The target was the Mu-like prophage FluMu N-terminal domain-containing protein from Cohaesibacter.

Target sequence: MTDKKTYPVLSAVRHNGTLYKPDDPEHDSITLTEKEANQLLKLKVIGEPAHEDTDEATGSEPSLSDEERKRVIINVLPQLKSDTDLTKAGEPKVSVIEKLVGFDVSADEVKAIWADVQAQSAALKVDPQSE

Starting nanobody binder, numbered sequentially: QVQLVESGGGVVQPGRSLRLSCAASGFTSYYPYEGWYRQAPGKQRELVAYILAGAGFTRYADSVKGRFTISRDNSKNTMYLQMNSLKPEDTAVYYCARSRRLYSYRIYWGQGTQVTVSS

In silico complex, binder last:
């Protein structure tokens, strides 16, 4: 399975018939494999994805702790529609989760969180202990 | 064309309050991150607060925590910043912002509204 990432567009580029431009709010980012991205990165047509917390350019862009990340993902789960936002296996679609939270998630991560939430819901009425 | 329009800035004495509003128009895609940034003369623009409303998540810069509250009115597509107990250090141009991603190179900015806190 080919891994793809989303890159900010820095200069106008046409990819698979679609024109991407930094000033087009519908096409200001582009999803590419690593191989596709390497050439465009070298040409400075796209930028590196922001995926670490640094204050070099704009001051503090906060990074989420692992616990905060998990909480954000859990909190968007009630918005999922069972007929369109779940896989055939009944698990949340990764692409839908990524749109709702605004950061990349993995299938393994979503699957684990989903399983925990389903198990926790089933257990809450049986045992009034904490947590 | 997308637009973010701030309002509610002004000149106030220390200890007073202001409420900023940010009205959004022209956005056809979902932008999960909405926030306020500020820039004092001679300084870099800094994050004040952001909200990820779909997840019920907010974050504040340490310098404003406990004094400022970010909120959103979904029916009006408008974001607010309630600023209480204002200090001279809060003097800046305040910008509202939207982004599709938490760690984005592309942030949509408003034009800014001036907040001045002085006796």
């Amino acid at each position: 399975m080919t891994d793809k990432k989303t890159y900010p567009v820095l200069s106008a580029v046409r990819h698979n018939g679609t024109l991407y431009k930094p000033d087009d709010p519908e096409h200001d980012s582009i999803t590419l494999t690593e191989k596709e991205a390497n050439q465009l990165l070298k040409l400075k047509v796209i930028g590196e994805p922001a995926h670490e917390d640094t204050d070099e350019a704009t001051g503090s862009e906060p990074s989420l702790s692992d616990e905060e990340r998990k909480r954000v993902i859990i909190n968007v789960l009630p918005q999922l529609k069972s007929d369109t936002d779940l896989t055939k296996a009944g698990e949340p679609k990764v692409s839908v989760i990524e749109k709702l939270v605004g950061f990349d998630v993995s299938a393994d991560e979503v699957k684990a969180i989903w399983a925990d939430v389903q198990a926790q819901s089933a257990a809450l009425k049986v045992d009034p202990q904490s947590e | 064309q997308v637009q973010l329009v701030e309002s509610g800035g002004g000149v106030v004495q220390p200890g007073r309050s202001l409420r900023l509003s940010c009205a959004a128009s022209g956005f056809t895609s979902y932008y999960p991150y909405e926030g306020w940034y500020r820039q004092a003369p001679g300084k870099q623009r800094e994050l004040v607060a952001y909200i990820l409303a779909g997840a019920g998540f907010t974050r504040y810069a340490d310098s404003v925590k406990g004094r400022f509250t970010i909120s959103r009115d979904n029916s009006k597509n408008t974001m607010y910043l309630q600023m209480n107990s204002l200090k001279p250090e809060d003097t800046a141009v305040y910008y509202c912002a939207r982004s599709r991603r938490l760690y984005s190179y592309r942030i949509y900015w408003g034009q800014g509204t001036q907040v001045t806190v002085s006796s």

All structures and binding outcomes here were computed, not measured in an assay.

The first mutant carried glycine in place of binder Ser29, which had hydrogen-bonded to target Glu26, and methionine in place of Leu102, which had contacted target Leu64 and Gly102. In silico, affinity improved over the starting design, and this mutant became the parent. Gly29 made no stable contact, whereas Met102 kept both partners and added target Phe103. Its longer, flexible side chain may have suited this hydrophobic patch, although neither mutation was tested alone.

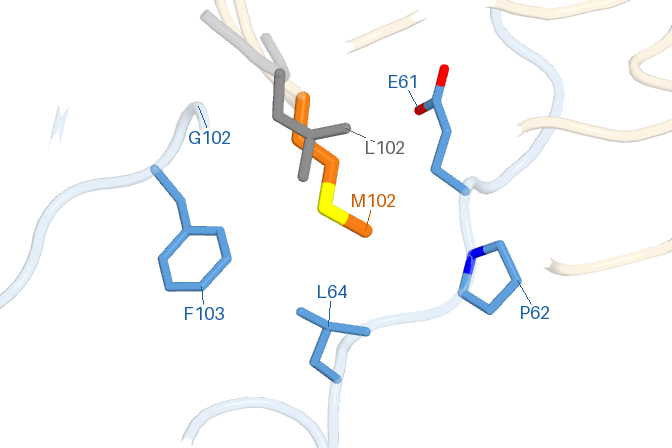
Methionine (orange) in place of Leu102 (gray), with target residues including Leu64, Gly102 and Phe103 (blue). In every panel, a dashed line is a polar contact in that particular model; the discussion ignores those that don't recur across predictions.

Leucine was introduced in place of Pro32, which had touched target Val101 and Gly102, with arginine in place of Phe57, which had rested against target Leu64, Glu68, Arg71 and Val72. For predicted binding, the pair was very harmful. No reliable binding geometry emerged, perhaps because proline's rigidity or the aromatic packing was needed.

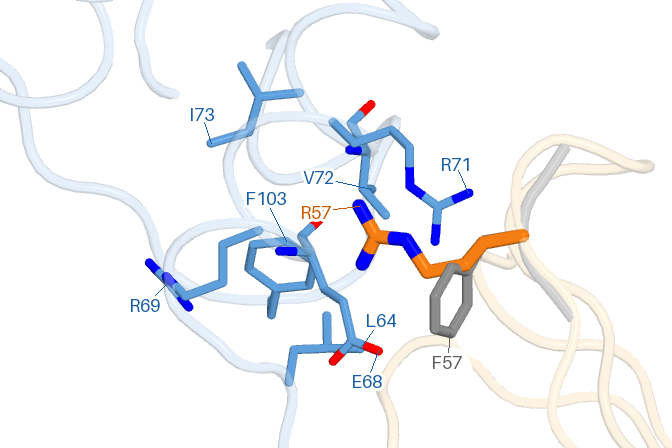
Arginine in place of Phe57, overlaid on the parent's pose near target Leu64, Glu68, Arg71 and Val72.

Alanine in place of Gly54, whose backbone had hydrogen-bonded to target Gln79, accompanied aspartate in place of Gly56, which had lacked a stable contact. This form was predicted to grip about as tightly as the parent, which was retained. Ala54 preserved the bond and Asp56 only grazed target Asn75, suggesting room for both side chains.

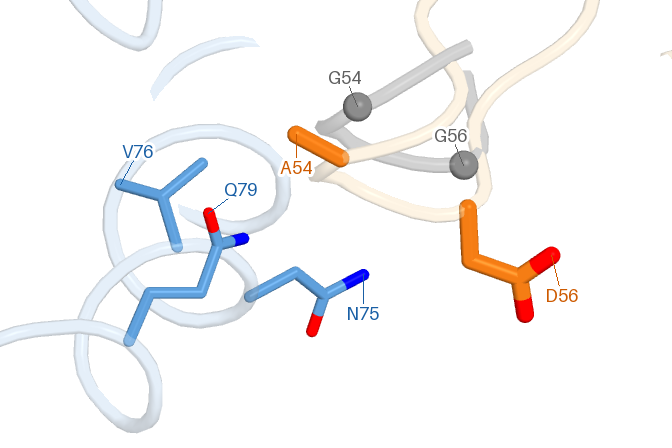
Alanine and aspartate in place of Gly54 and Gly56, near target Asn75, Val76 and Gln79.

Histidine was put in place of Arg100, which had formed a salt bridge with target Asp28, and asparagine in place of Arg106, which had brushed target His51. Once mutated, the binder was expected to grip more tightly, and it became the parent. In a shifted pose, His100 hydrogen-bonded to the target's Pro22 backbone and lay against its Asp23, Pro25 and Asp28, while Asn106 bonded to target Ser29. Together, these contacts apparently outweighed the lost salt bridge.

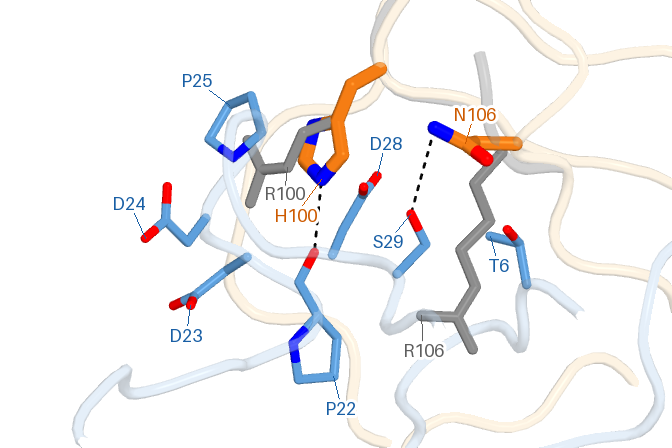
Histidine and asparagine in place of Arg100 and Arg106 near target Pro22, Asp28 and Ser29, with the old binder overlaid on the new pose.

Alanine in place of Gly54, the partner of target Gln79, was next paired with lysine in place of His100, which had nestled against target Pro22, Asp23, Pro25 and Asp28. Of the two designs, the parent was the better predicted binder. The pose moved, and Ala54 kept its bond, but Lys100 merely skimmed target Pro22 and Gly102. A flexible cation probably could not reproduce the ring's fit.

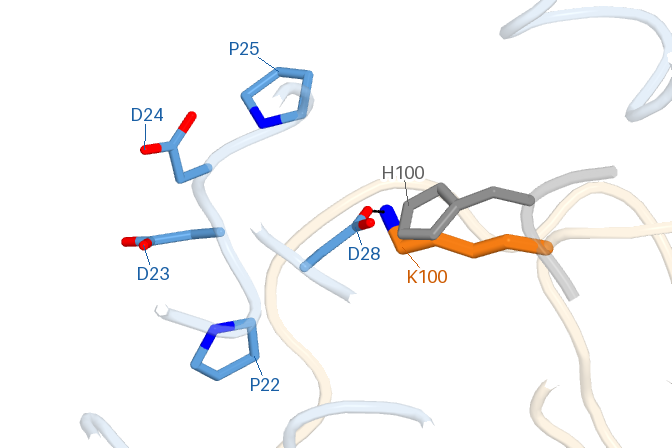
Lysine in place of His100, near target Pro22, Asp23, Pro25 and Asp28.

Lysine in place of His100, at that same target loop, was also combined with isoleucine in place of Met102, which had contacted target Gly59, Leu64, Gly102 and Phe103. This binder greatly underperformed the parent in the calculations. Lys100 again made only glancing contacts, Ile102 lost target Gly59, and binder Tyr103 and Ser104 also lost contacts. Branched isoleucine may have disturbed the binder's CDR3 loop, compounding the loss of histidine.

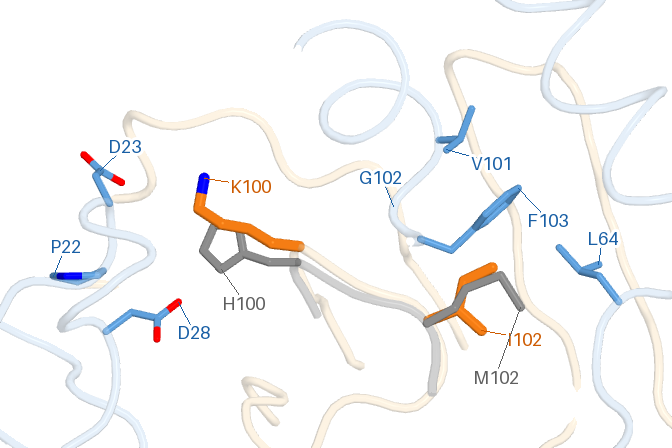
Lysine and isoleucine in place of His100 and Met102, near target Pro22, Asp28, Leu64 and Phe103.

The next mutant had asparagine in place of Tyr33 and leucine in place of Ile107, both former neighbors of target Thr58. Computed affinity declined sharply relative to the parent. The binder could not be placed with confidence, so loss of aromatic bulk at position 33 was only a tentative explanation.

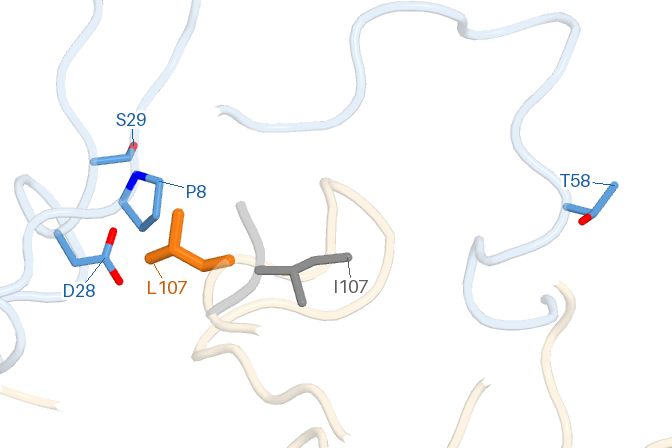
Leucine in place of Ile107, with target Pro8, Asp28, Ser29 and Thr58.

Phenylalanine in place of Tyr33, beside target Thr58, came with asparagine in place of Tyr103, which had hydrogen-bonded to target Thr58 and Leu64 and touched target Gly59, Ser60, Ser63 and Phe103. For modelled binding, the pair was essentially inconsequential, and the parent stayed. Both new residues met target Pro62, with Asn103 bonding to its backbone. This target loop seemingly accommodated more than one arrangement.

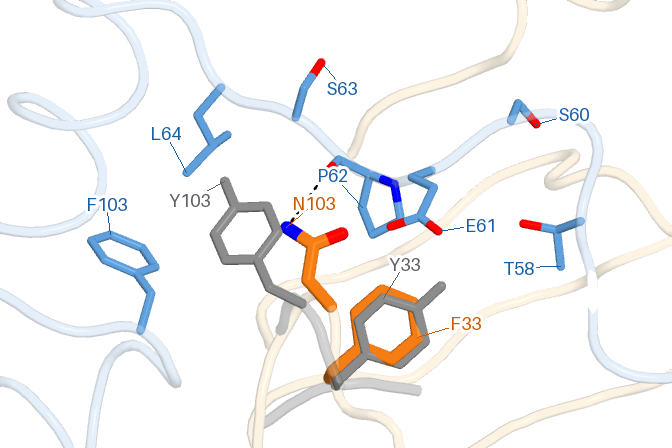
Asparagine in place of Tyr103 and phenylalanine in place of Tyr33, near target Thr58, Pro62 and Leu64.

Valine in place of Ala53, which had no persistent target partner, was combined with alanine in place of Gly54, which had bonded to target Gln79. This form was predicted to hold the target more tightly and became the parent. Val53 still lacked a partner, while Ala54 kept the bond and reached target Leu100. Its methyl group may have helped, but earlier mutants containing Ala54 had not improved, so valine might also have contributed by shaping the loop.

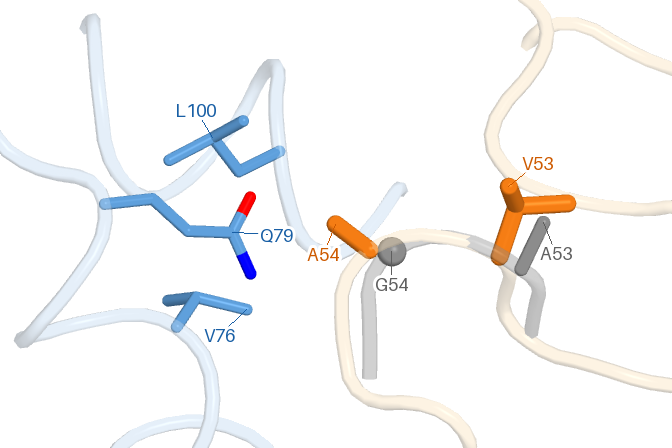
Alanine in place of Gly54 and valine in place of Ala53, near target Val76, Gln79 and Leu100.

Tyrosine was put in place of Phe57, which had lain against target Leu64, Glu68 and Val72, and asparagine in place of Arg101, which had contacted target Thr58 and Phe103 and formed a salt bridge with target Asp104. With these mutations, the binder was expected to grip far more loosely than the parent. The pose shifted, and Tyr57 kept its packing and added a hydrogen bond to target Glu68, but Asn101 touched only target Gly102. The lost salt bridge was the likelier cause.

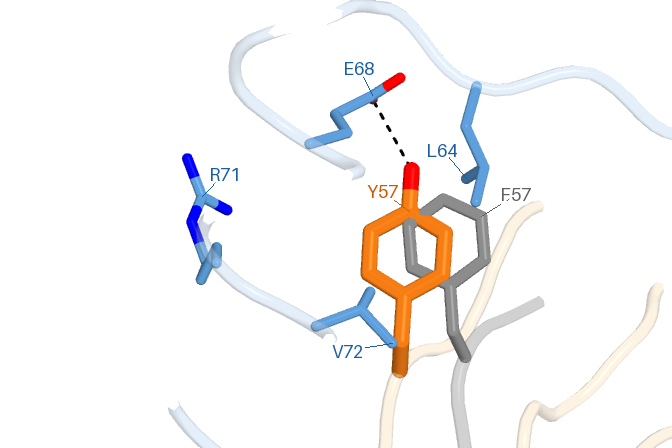
Tyrosine in place of Phe57, with target Leu64, Glu68, Arg71 and Val72.

Glutamine in place of Glu34, which had made no lasting target contact, accompanied valine in place of Ile107, which had leaned on target Thr58. Of the two designs, the mutant was the better predicted binder and was carried forward. Gln34 remained unengaged and Val107 scarcely reached target Thr58, although binder Arg45 gained a salt bridge with target Asp55. Contacts at the mutated sites did not explain the gain, but removing a negative charge may have suited this acidic target.

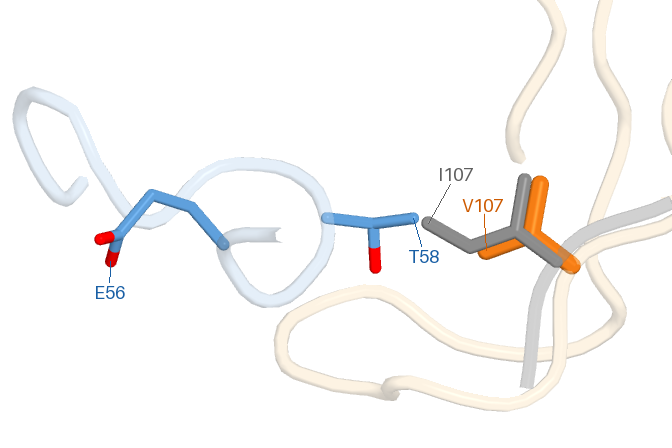
Valine in place of Ile107, near target Glu56 and Thr58.

Valine was introduced in place of Tyr50, which had touched target Gly59, with leucine in place of Arg101, which had engaged target Thr58, Gly102, Phe103 and Asp104. This binder fell far short of the parent in predicted binding. No dependable pose was obtained, possibly reflecting loss of the salt bridge, the aromatic ring or both.

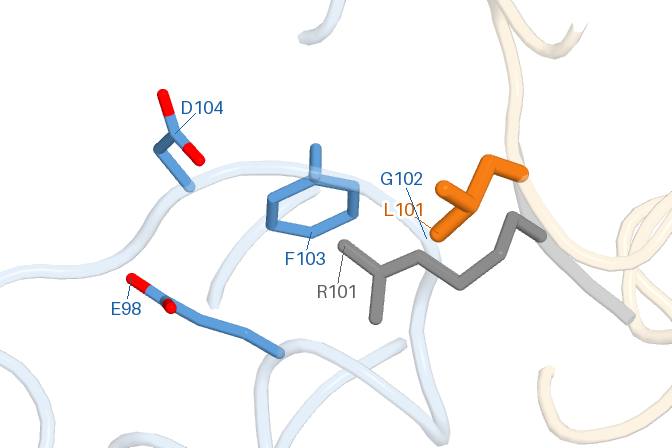
Leucine in place of Arg101, with target Glu98, Gly102, Phe103 and Asp104.

Isoleucine was tested alone in place of Tyr108, which had packed against target Pro8, Leu10 and Pro22 and hydrogen-bonded to the backbones of target Val9 and Asp28. In silico, affinity improved over the parent, and the mutation was kept. Ile108 touched only target Leu10, but binder Asn106 reached target Pro8, and framework residues Arg45 and Trp109 engaged target Glu48. The smaller side chain may have let these residues settle closer.

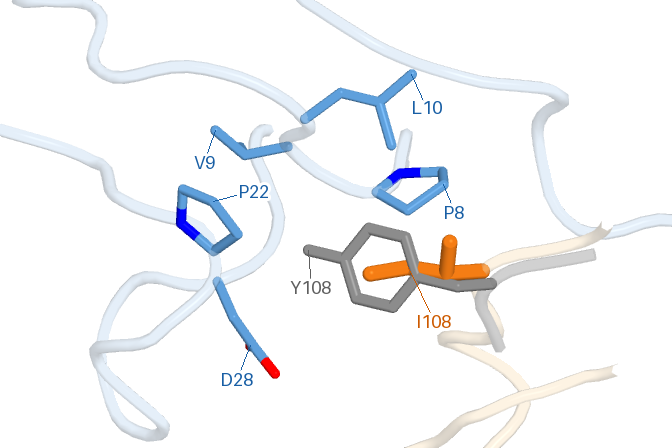
Isoleucine in place of Tyr108, near target Pro8, Leu10, Pro22 and Asp28.

Serine in place of Arg101, the partner of target Thr58 and Asp104, was paired with glycine in place of Asn106, which had touched target Pro8 and hydrogen-bonded to target Asp28. For computed binding, the pair was severely detrimental. Both new residues made only marginal contacts, suggesting that two polar anchors had been removed at once.

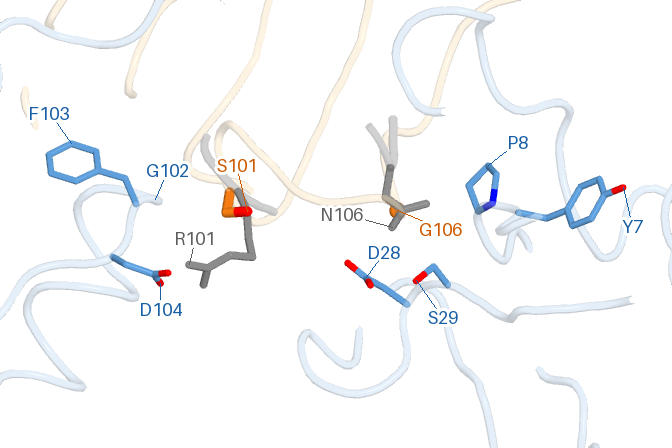
Glycine in place of Asn106 and serine in place of Arg101, near target Pro8, Asp28, Gly102 and Asp104.

Asparagine in place of Arg101, again bound to target Thr58 and Asp104 in the parent, came with leucine in place of Tyr105, which had covered target Glu52, Asp55, Glu56 and Ala57. This form was predicted to grip much less tightly. Asn101 hydrogen-bonded to target Asp104, while Leu105 only brushed target Ala50 and His51. A neutral hydrogen bond probably substituted poorly for the salt bridge, and the lost ring may also have mattered.

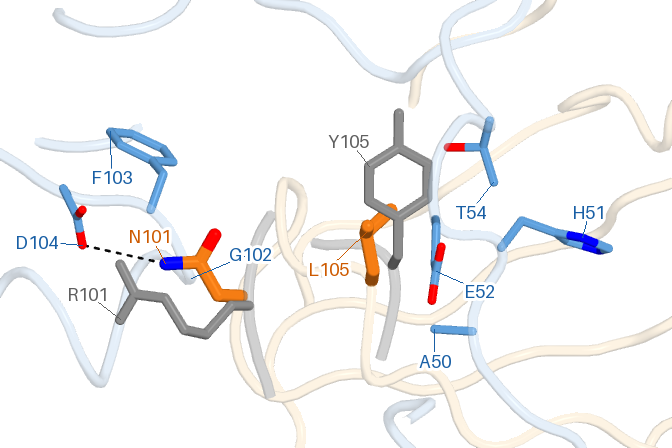
Leucine in place of Tyr105 and asparagine in place of Arg101, near target Ala50, His51, Glu52 and Asp104.

The best design overall was the mutant that introduced Ile108, and it was predicted to bind far better than the starting nanobody. It also carried Gly29, Gln34, Val53, Ala54, His100, Met102, Asn106 and Val107.

Final sequence: QVQLVESGGGVVQPGRSLRLSCAASGFTGYYPYQGWYRQAPGKQRELVAYILVAAGFTRYADSVKGRFTISRDNSKNTMYLQMNSLKPEDTAVYYCARSHRMYSYNVIWGQGTQVTVSS

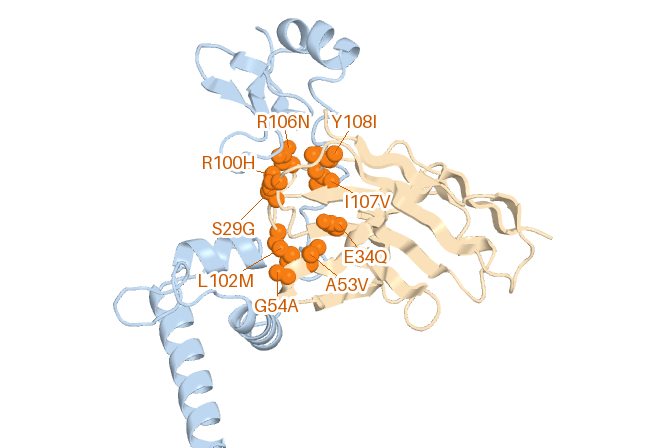
The final complex, with the target pale blue, the binder pale orange and side chains differing from the start as orange spheres.

Overall, the predictions favored a binder whose CDR3 carried much of the interface: a compact, hydrogen-bonding ring at position 100 against the target's Pro22 to Asp28 loop, arginine at 101 facing target Asp104, and a flexible hydrophobic side chain at 102 against target Leu64 and Phe103. The favored design also had an aromatic ring at 105, a neutral amide at 106 beside target Asp28, and a modest aliphatic residue at 108 against target Leu10, the only preference isolated by a single mutation. In CDR2, it kept Phe57 against target Leu64 and Val72, a small residue at 54 near target Gln79, and Arg59 paired with target Glu68.

The predictions disfavored every mutant that replaced Arg101 or put lysine at 100, as well as combinations that removed the aromatic ring at binder position 33, 50, 57 or 105. Although the target was acidic, positive charge was not uniformly favored, and appeared useful only where the side chain also fitted its site.